Scientist: The target is an ABM domain-containing protein from Alphaproteobacteria: MKKLSIIRFKPKPEHYGEFVKSLKHFISLPDRKGIVDSFIMTKDEEVFSIVVRHADQLESDSKQGVEYLNTVRHMLQEYNEIDRHTIPLTGDLVE

The starting design is an 81-residue minibinder: SLRKVSKKEVKEAIKETEELMAKLLSFIRRRERAGISEGNEELKNMLNDLSFILHEIEQGNGDVFIPMFKELAKKVKKAMQ

Structure prediction before any mutation:
């Protein structure tokens, strides 16, 4: 079973290019198992990481994502006090 | 770990996650008001992790994220001792 996630980020203006480059590097890492497809979308001030993963890889890949997030928080604005630097939307992929 | 979770289990997990998030947020705020800044960034990272997990559970991914919540909850509770 495949899942599609849209993970939202709001980079600081002064770090926008650097963040997009960092995210491109992260999504291309060869040790991210279970990734079927990956895309980056930009709209207004936000950057969206769009990933299709096998459901049984969701736990391990999400842990890698948290480790990555901790390395880039200084480039990001907070959405609010609770969500801070990222908000996920994950559902079933309809093929 | 990829077993189906019942609607009852999901509702209970959402409630538990929300309750722990409220406690952690209150704990952070009390520390800030008391002028304690050491370790607050790590606590806020844990709060963000709980919020991410809550979103995922609410979106139907509890089979993966309820176990992740239970694992993180132990760490959060220990950090608030």
């Amino acid at each position: 079973m495949k899942k599609l996630s849209i993970i939202r980020f709001k980079p600081k203006p002064e770090h926008y290019g650097e963040f997009v480059k960092s995210l491109k590097h992260f999504i291309s890492l060869p040790d991210r198992k279970g990734i079927v497809d990956s895309f980056i979308m930009t709209k207004d001030e936000e950057v969206f990481s769009i990933v299709v993963r096998h459901a049984d890889q969701l736990e391990s890949d999400s842990k890698q994502g948290v480790e990555y997030l901790n390395t880039v928080r200084h480039m990001l604005q907070e959405y609010n006090e609770i969500d801070r630097h990222t908000i996920p939307l994950t559902g079933d992929l309809v093929e | 770990s990829l077993r189906k979770v019942s609607k009852k289990e999901v509702k209970e997990a959402i409630k538990e996650t929300e309750e722990l998030m409220a406690k952690l947020l209150s704990f952070i705020r009390r520390r800030e008001r008391a002028g304690i800044s050491e370790g607050n960034e790590e606590l806020k990272n844990m709060l963000n992790d709980l919020s991410f997990i809550l979103h995922e559970i609410e979106q139907g991914n509890g089979d993966v994220f309820i176990p992740m919540f239970k694992e993180l909850a132990k760490k959060v509770k220990k950090a608030m001792q």

How does it sit?

Colleague: All structures and outcomes here are computed, not measured, so real binding may differ. The binder's helix 2 runs along target R73 and the stretch from I82 to T90. Helix 1 touches target E81 and I82, while helix 3 meets target K3 and the helix bearing L58, E59, S62 and K63.

Scientist: Would you keep the binder's N48S variant or drop it?

Colleague: Keep it; predicted binding improves, making it the parent for the next change. On helix 2, serine gives up asparagine's contact with target R73 but still hydrogen-bonds to the D83 backbone and rests against R84. A smaller side chain may fit more easily beside this loop.

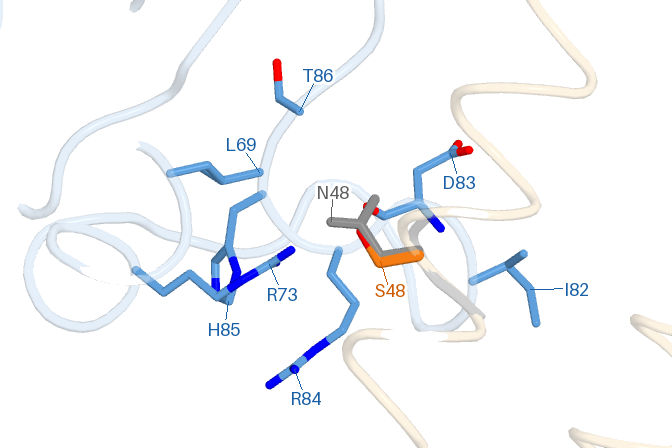
N48S near target R73, D83 and R84, with the old side chain gray, the new one orange and target residues blue. In every panel, a dashed line is a polar contact in that particular model; a bond that most other predictions lack is treated as absent in the text.

Scientist: Is Q59I likely to strengthen binding?

Colleague: No, it is predicted to weaken it greatly. This helix 2 glutamine hydrogen-bonds to the target backbone at P88 and T90. Isoleucine's side chain cannot, which may explain the loss, though the variant cannot be placed reliably.

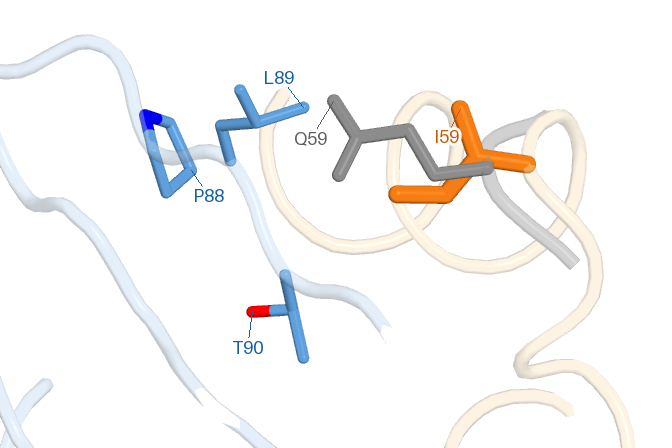
Q59I beside target P88, L89 and T90.

Scientist: Assume S48H/V64W is introduced. Is binding predicted to drop?

Colleague: Yes, sharply. Histidine adds contact with target L69 and R73, while tryptophan on helix 3 reaches target M1, K3 and A55. Touching more of the target is no guarantee, and this round alone cannot assign the blame.

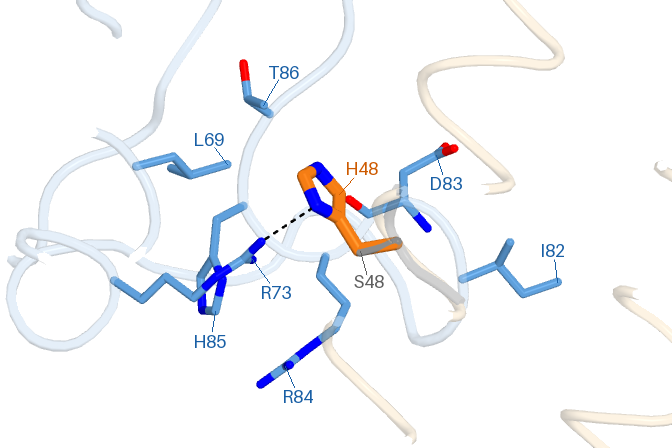
S48H among target L69, R73, D83 and R84.

Scientist: Would R29K/H55D disrupt binding?

Colleague: Yes, severely, in the prediction. Lysine on helix 1 preserves the salt bridge to target E81. On helix 2, aspartate replaces histidine's hydrogen bond to target D83 with a nearby like charge. Repulsion is a plausible cause, although neither change is tried alone.

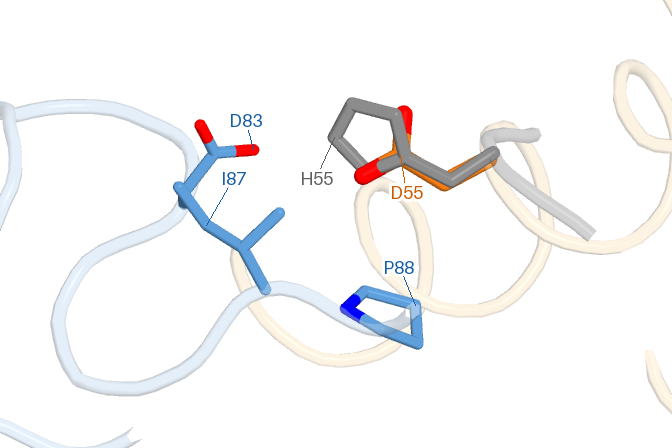
H55D beside target D83, I87 and P88.

Scientist: Should V64I bind worse than the parent?

Colleague: No, it is expected to bind about the same, so the parent stays. Isoleucine lies against target L58 and E59 just as valine does, reaching nothing new.

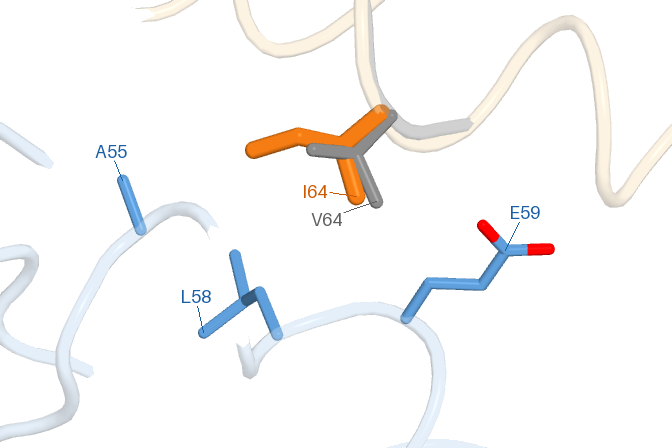
V64I near target A55, L58 and E59.

Scientist: E41K/N45I: keep or toss?

Colleague: Toss; modelled binding is far worse. On helix 2, lysine loses the salt bridge to target R84, and isoleucine loses the hydrogen bonds to target R73 and R84. Binder L25 also leaves target I82. The arginines seem to need acidic or polar partners, though the two effects cannot be separated.

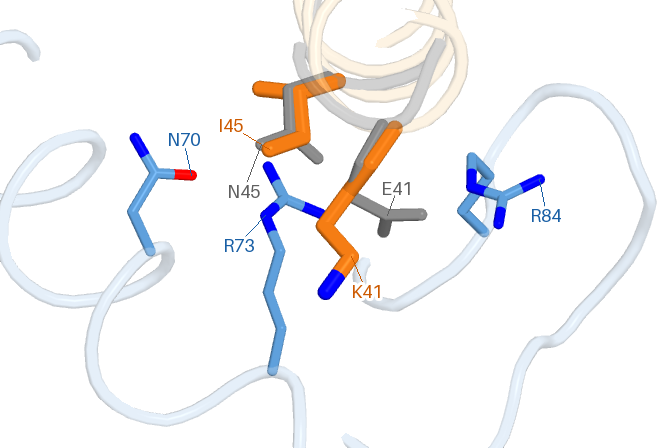
E41K/N45I with target N70, R73 and R84.

Scientist: Would you keep A22K/S48E?

Colleague: Drop it; predicted binding suffers. Position 22 on helix 1 has no lasting target contact either way. Glutamate forms salt bridges with target R73 and R84, but the D83 backbone bond goes, as do some helix 2 contacts with target T86, I87 and P88. The longer side chain may unsettle that helix.

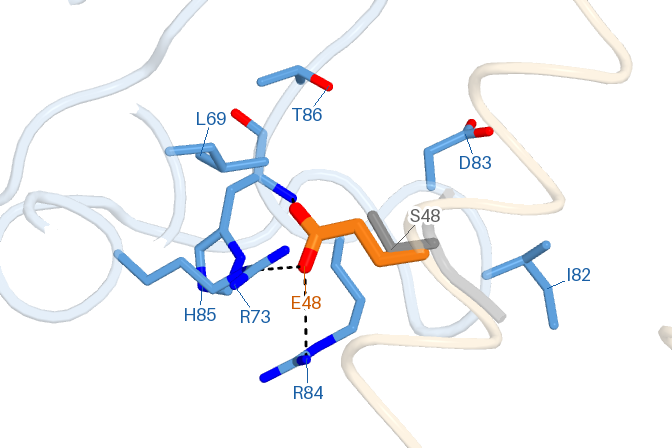
S48E among target R73, D83, R84 and H85.

Scientist: Is M68E likely to strengthen binding?

Colleague: No, the prediction is weaker binding. Methionine on helix 3 rests against target E59. Glutamate puts a negative charge beside that acid, probably repelling it.

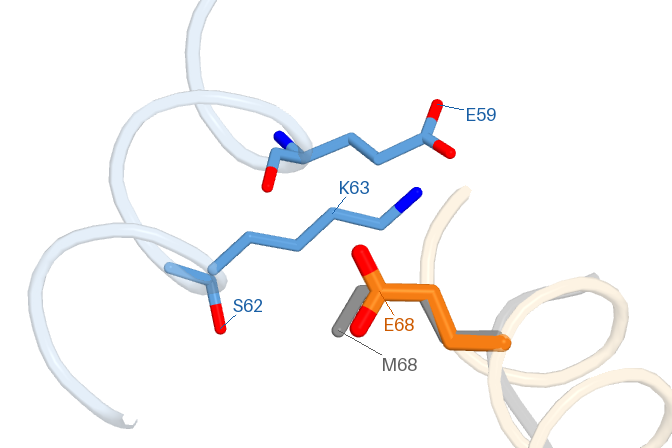
M68E near target E59, S62 and K63.

Scientist: Suppose the change is L25V/M68E. Does predicted binding fall?

Colleague: Yes, steeply, further than with M68E alone. The like charges remain, and the shorter valine on helix 1 only grazes target I82. Binder R29 loses its bridge to target E81, and binder H55 leaves target I87, so leucine may help seat this region.

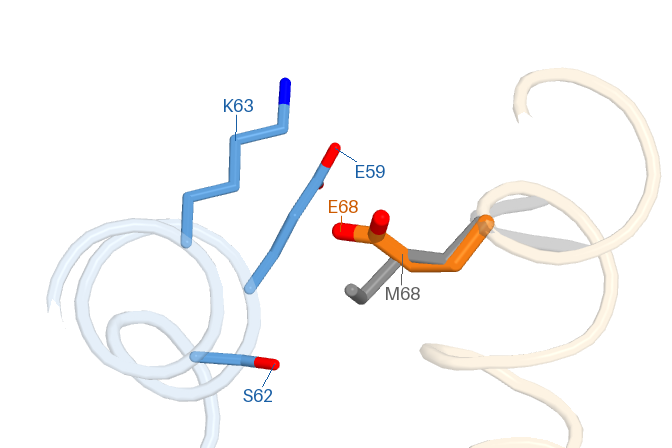
The M68E change of L25V/M68E, with target E59, S62 and K63.

Scientist: Would F65M disrupt binding?

Colleague: Yes, computed binding weakens. Phenylalanine on helix 3 covers target L58 and S62, whereas methionine reaches only L58. The broad, rigid ring probably fits that surface better.

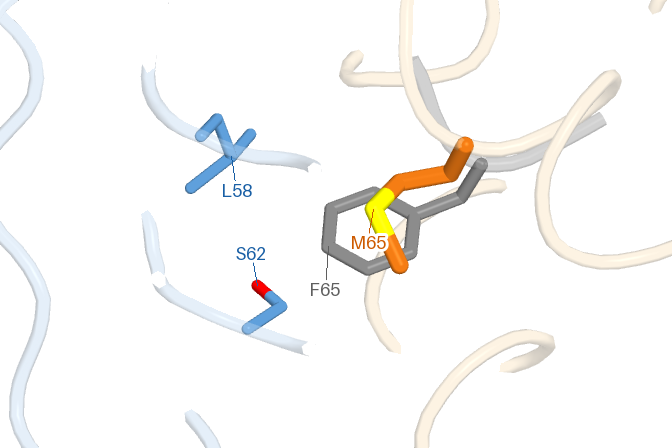
F65M beside target L58 and S62.

Scientist: Should S51Q/F65Y bind worse than the parent?

Colleague: Yes, it is predicted to. Tyrosine retains the ring contacts and adds a hydrogen bond to target S62. On helix 2, however, glutamine loses serine's bond to target D83, and binder H55 parts from target I87. Either change could be responsible.

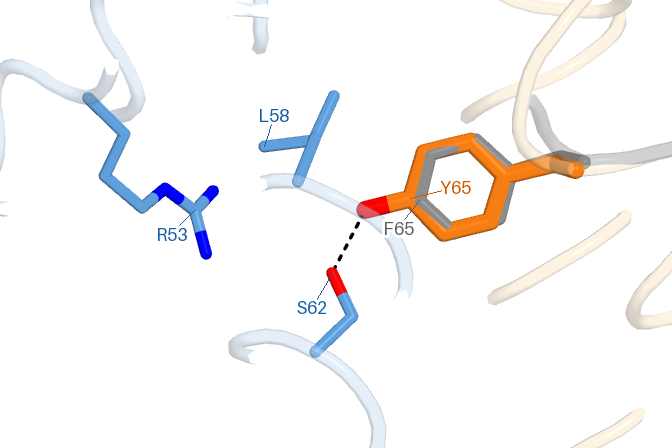
F65Y near target L58 and S62.

Scientist: Keep or toss V64W/M68W?

Colleague: Keep; predicted binding improves, and the parent becomes N48S/V64W/M68W. Where valine touches target L58 and E59, W64 covers M1, K3, A55 and L58 and hydrogen-bonds to the A55 backbone. Binder W68 extends from target E59 to S62, K63 and V66. This broader packing seems to outweigh a lost salt bridge between binder D49 and target R73. Neither tryptophan is tried alone, so the credit belongs to the pair.

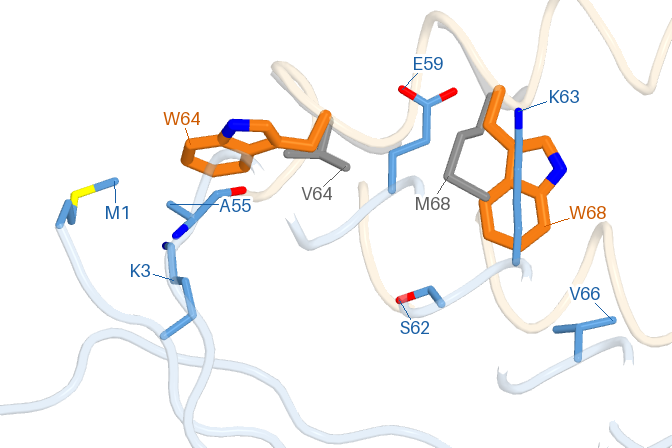
V64W/M68W with target M1, K3, A55, E59, S62, K63 and V66.

Scientist: Would you keep or drop S48N/F52I?

Colleague: Drop it; modelled binding declines. Asparagine retains serine's contacts, which in this parent include a hydrogen bond to target R73. Phenylalanine on helix 2 spans target I7, T86 and P88, but isoleucine touches only T86, and binder H55 loses target I87. Both lost packing and undoing N48S may contribute.

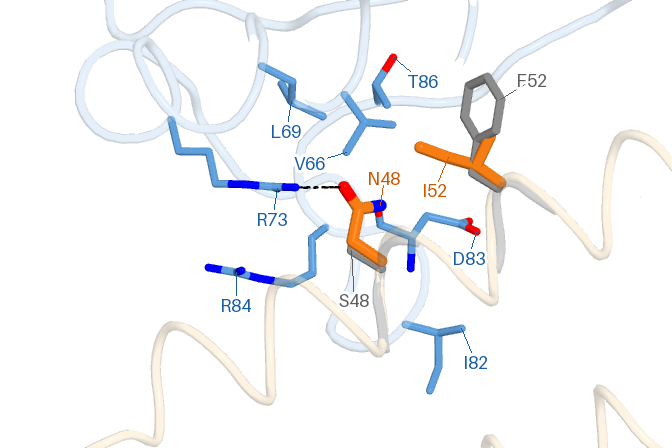
S48N/F52I near target R73, D83, R84 and T86.

Scientist: Is H55R likely to strengthen binding?

Colleague: No, it is predicted to be neutral, so histidine stays. Arginine turns the hydrogen bond with target D83 into a salt bridge and still lies against I87 and P88. Binder D49 also regains its bridge to target R73. The contacts don't explain why this brings no gain.

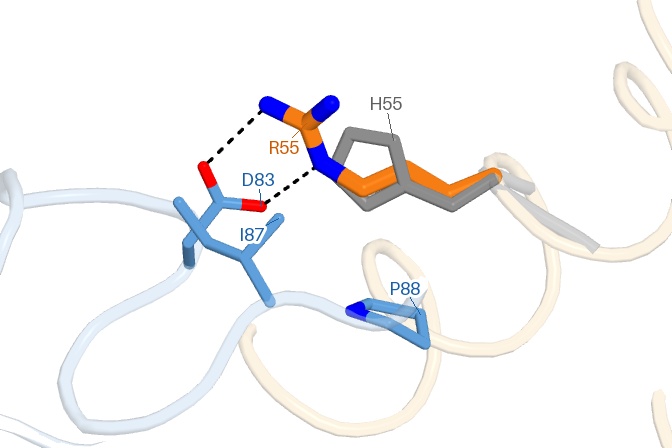
H55R beside target D83, I87 and P88.

Scientist: Assume F65S/E71K is introduced. Is binding expected to drop?

Colleague: Yes, by a lot. Serine loses the ring's hold on target L58 and S62. Lysine, also on helix 3, pairs with target E59 but faces a like charge at K63, glutamate's former partner. Binder W64 shifts from target M1 and K3 toward E59 and S62, and binder L25 leaves target E81. Losing the ring probably matters, given F65M, but lysine may contribute.

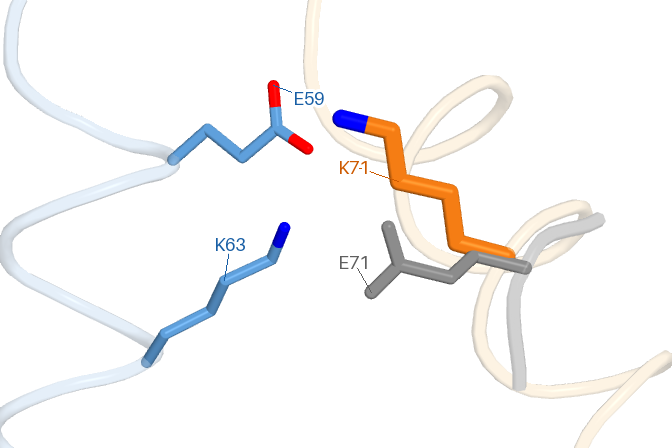
E71K with target E59 and K63.

Scientist: Would S48H alone disrupt binding?

Colleague: Yes, predicted binding is weaker. Histidine keeps the bond to the target's D83 backbone and adds packing against L69, R73 and T86, but loses serine's hydrogen bond to R73. Every larger residue tried here appears in a poorer design, suggesting limited room.

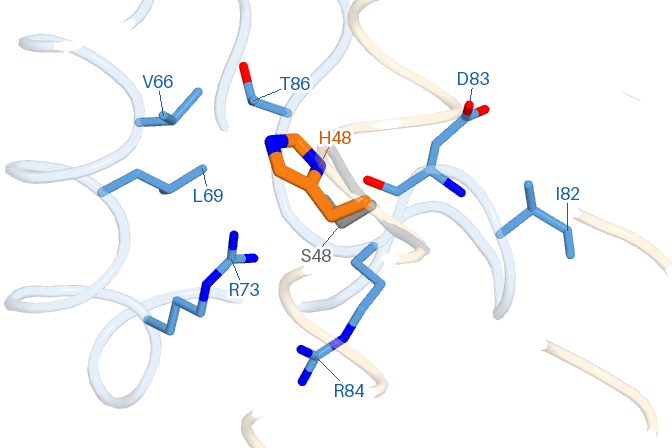
S48H among target L69, R73, D83, R84 and T86.

Scientist: Should L2E bind worse than the parent?

Colleague: No, computed binding is about level, and the parent stays. Neither residue at this binder loop position makes steady contact with the target.

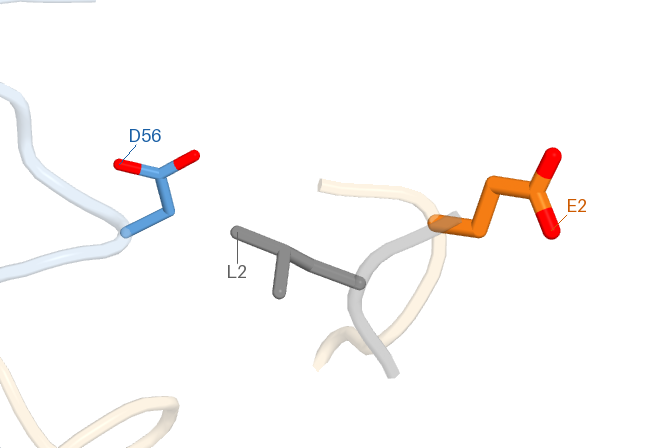
L2E near target D56.

Scientist: E71D: keep or toss?

Colleague: Either; predicted binding hardly shifts, and glutamate is carried forward. The shorter aspartate loses the salt bridge to target K63, which suggests that bridge contributes little.

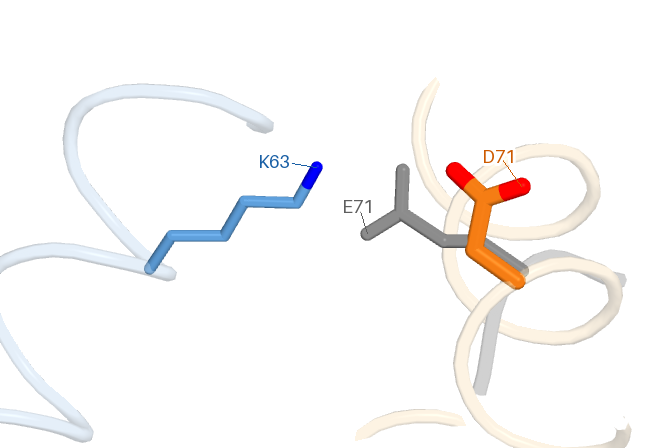
E71D near target K63.

Scientist: Would you keep L2H/D49G or drop it?

Colleague: Keep it; predicted binding improves, and it becomes the parent. Histidine hydrogen-bonds to target E59, where leucine has no stable contact. On helix 2, aspartate only brushes target V66 and R73, and glycine gives up even that. The gain could come from the new bond, the removed side chain or both.

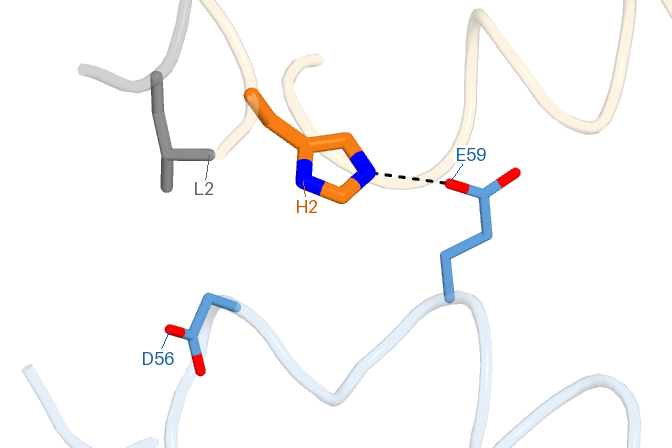
L2H with target D56 and E59.

Scientist: Which design is best overall?

Colleague: L2H/N48S/D49G/V64W/M68W, which is predicted to bind far better than the start and has a confidently modelled interface. Its sequence is: SHRKVSKKEVKEAIKETEELMAKLLSFIRRRERAGISEGNEELKNMLSGLSFILHEIEQGNGDWFIPWFKELAKKVKKAMQ

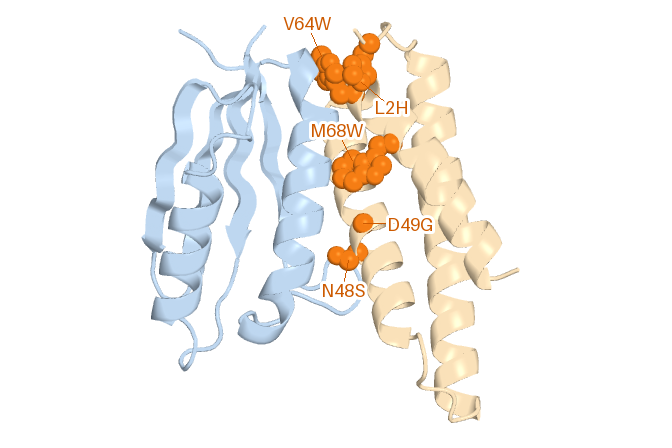
The final complex, with the target pale blue, the binder pale orange and the side chains that differ from the start as orange spheres.

Scientist: So what does this target want from a binder?

Colleague: The predictions favor a helix 2 that supplies polar partners to the target's charged side chains and backbone. That means an acid at binder position 41 and a hydrogen-bonding residue at 45 for the target's arginines, a small serine at 48, a donor such as histidine or arginine at 55 for target D83, and glutamine at 59 for the backbone of target P88 and T90. Binder S51 also bonds to target D83 in the best design.

Around these, they favor broad packing: leucine at binder position 25 against target I82, phenylalanines at 52 and 65, and tryptophans together at 64 and 68 across the target's helix. Histidine at 2 with glycine at 49 helps as a pair. The evidence for 41, 45, 51 and 52 likewise comes only from paired changes, while 71 tolerates losing its salt bridge.

The predictions argue against acids facing target D83 or E59, bulk at binder position 48, nonpolar replacements for hydrogen-bonding residues, and shrinking the side chains that supply the packing.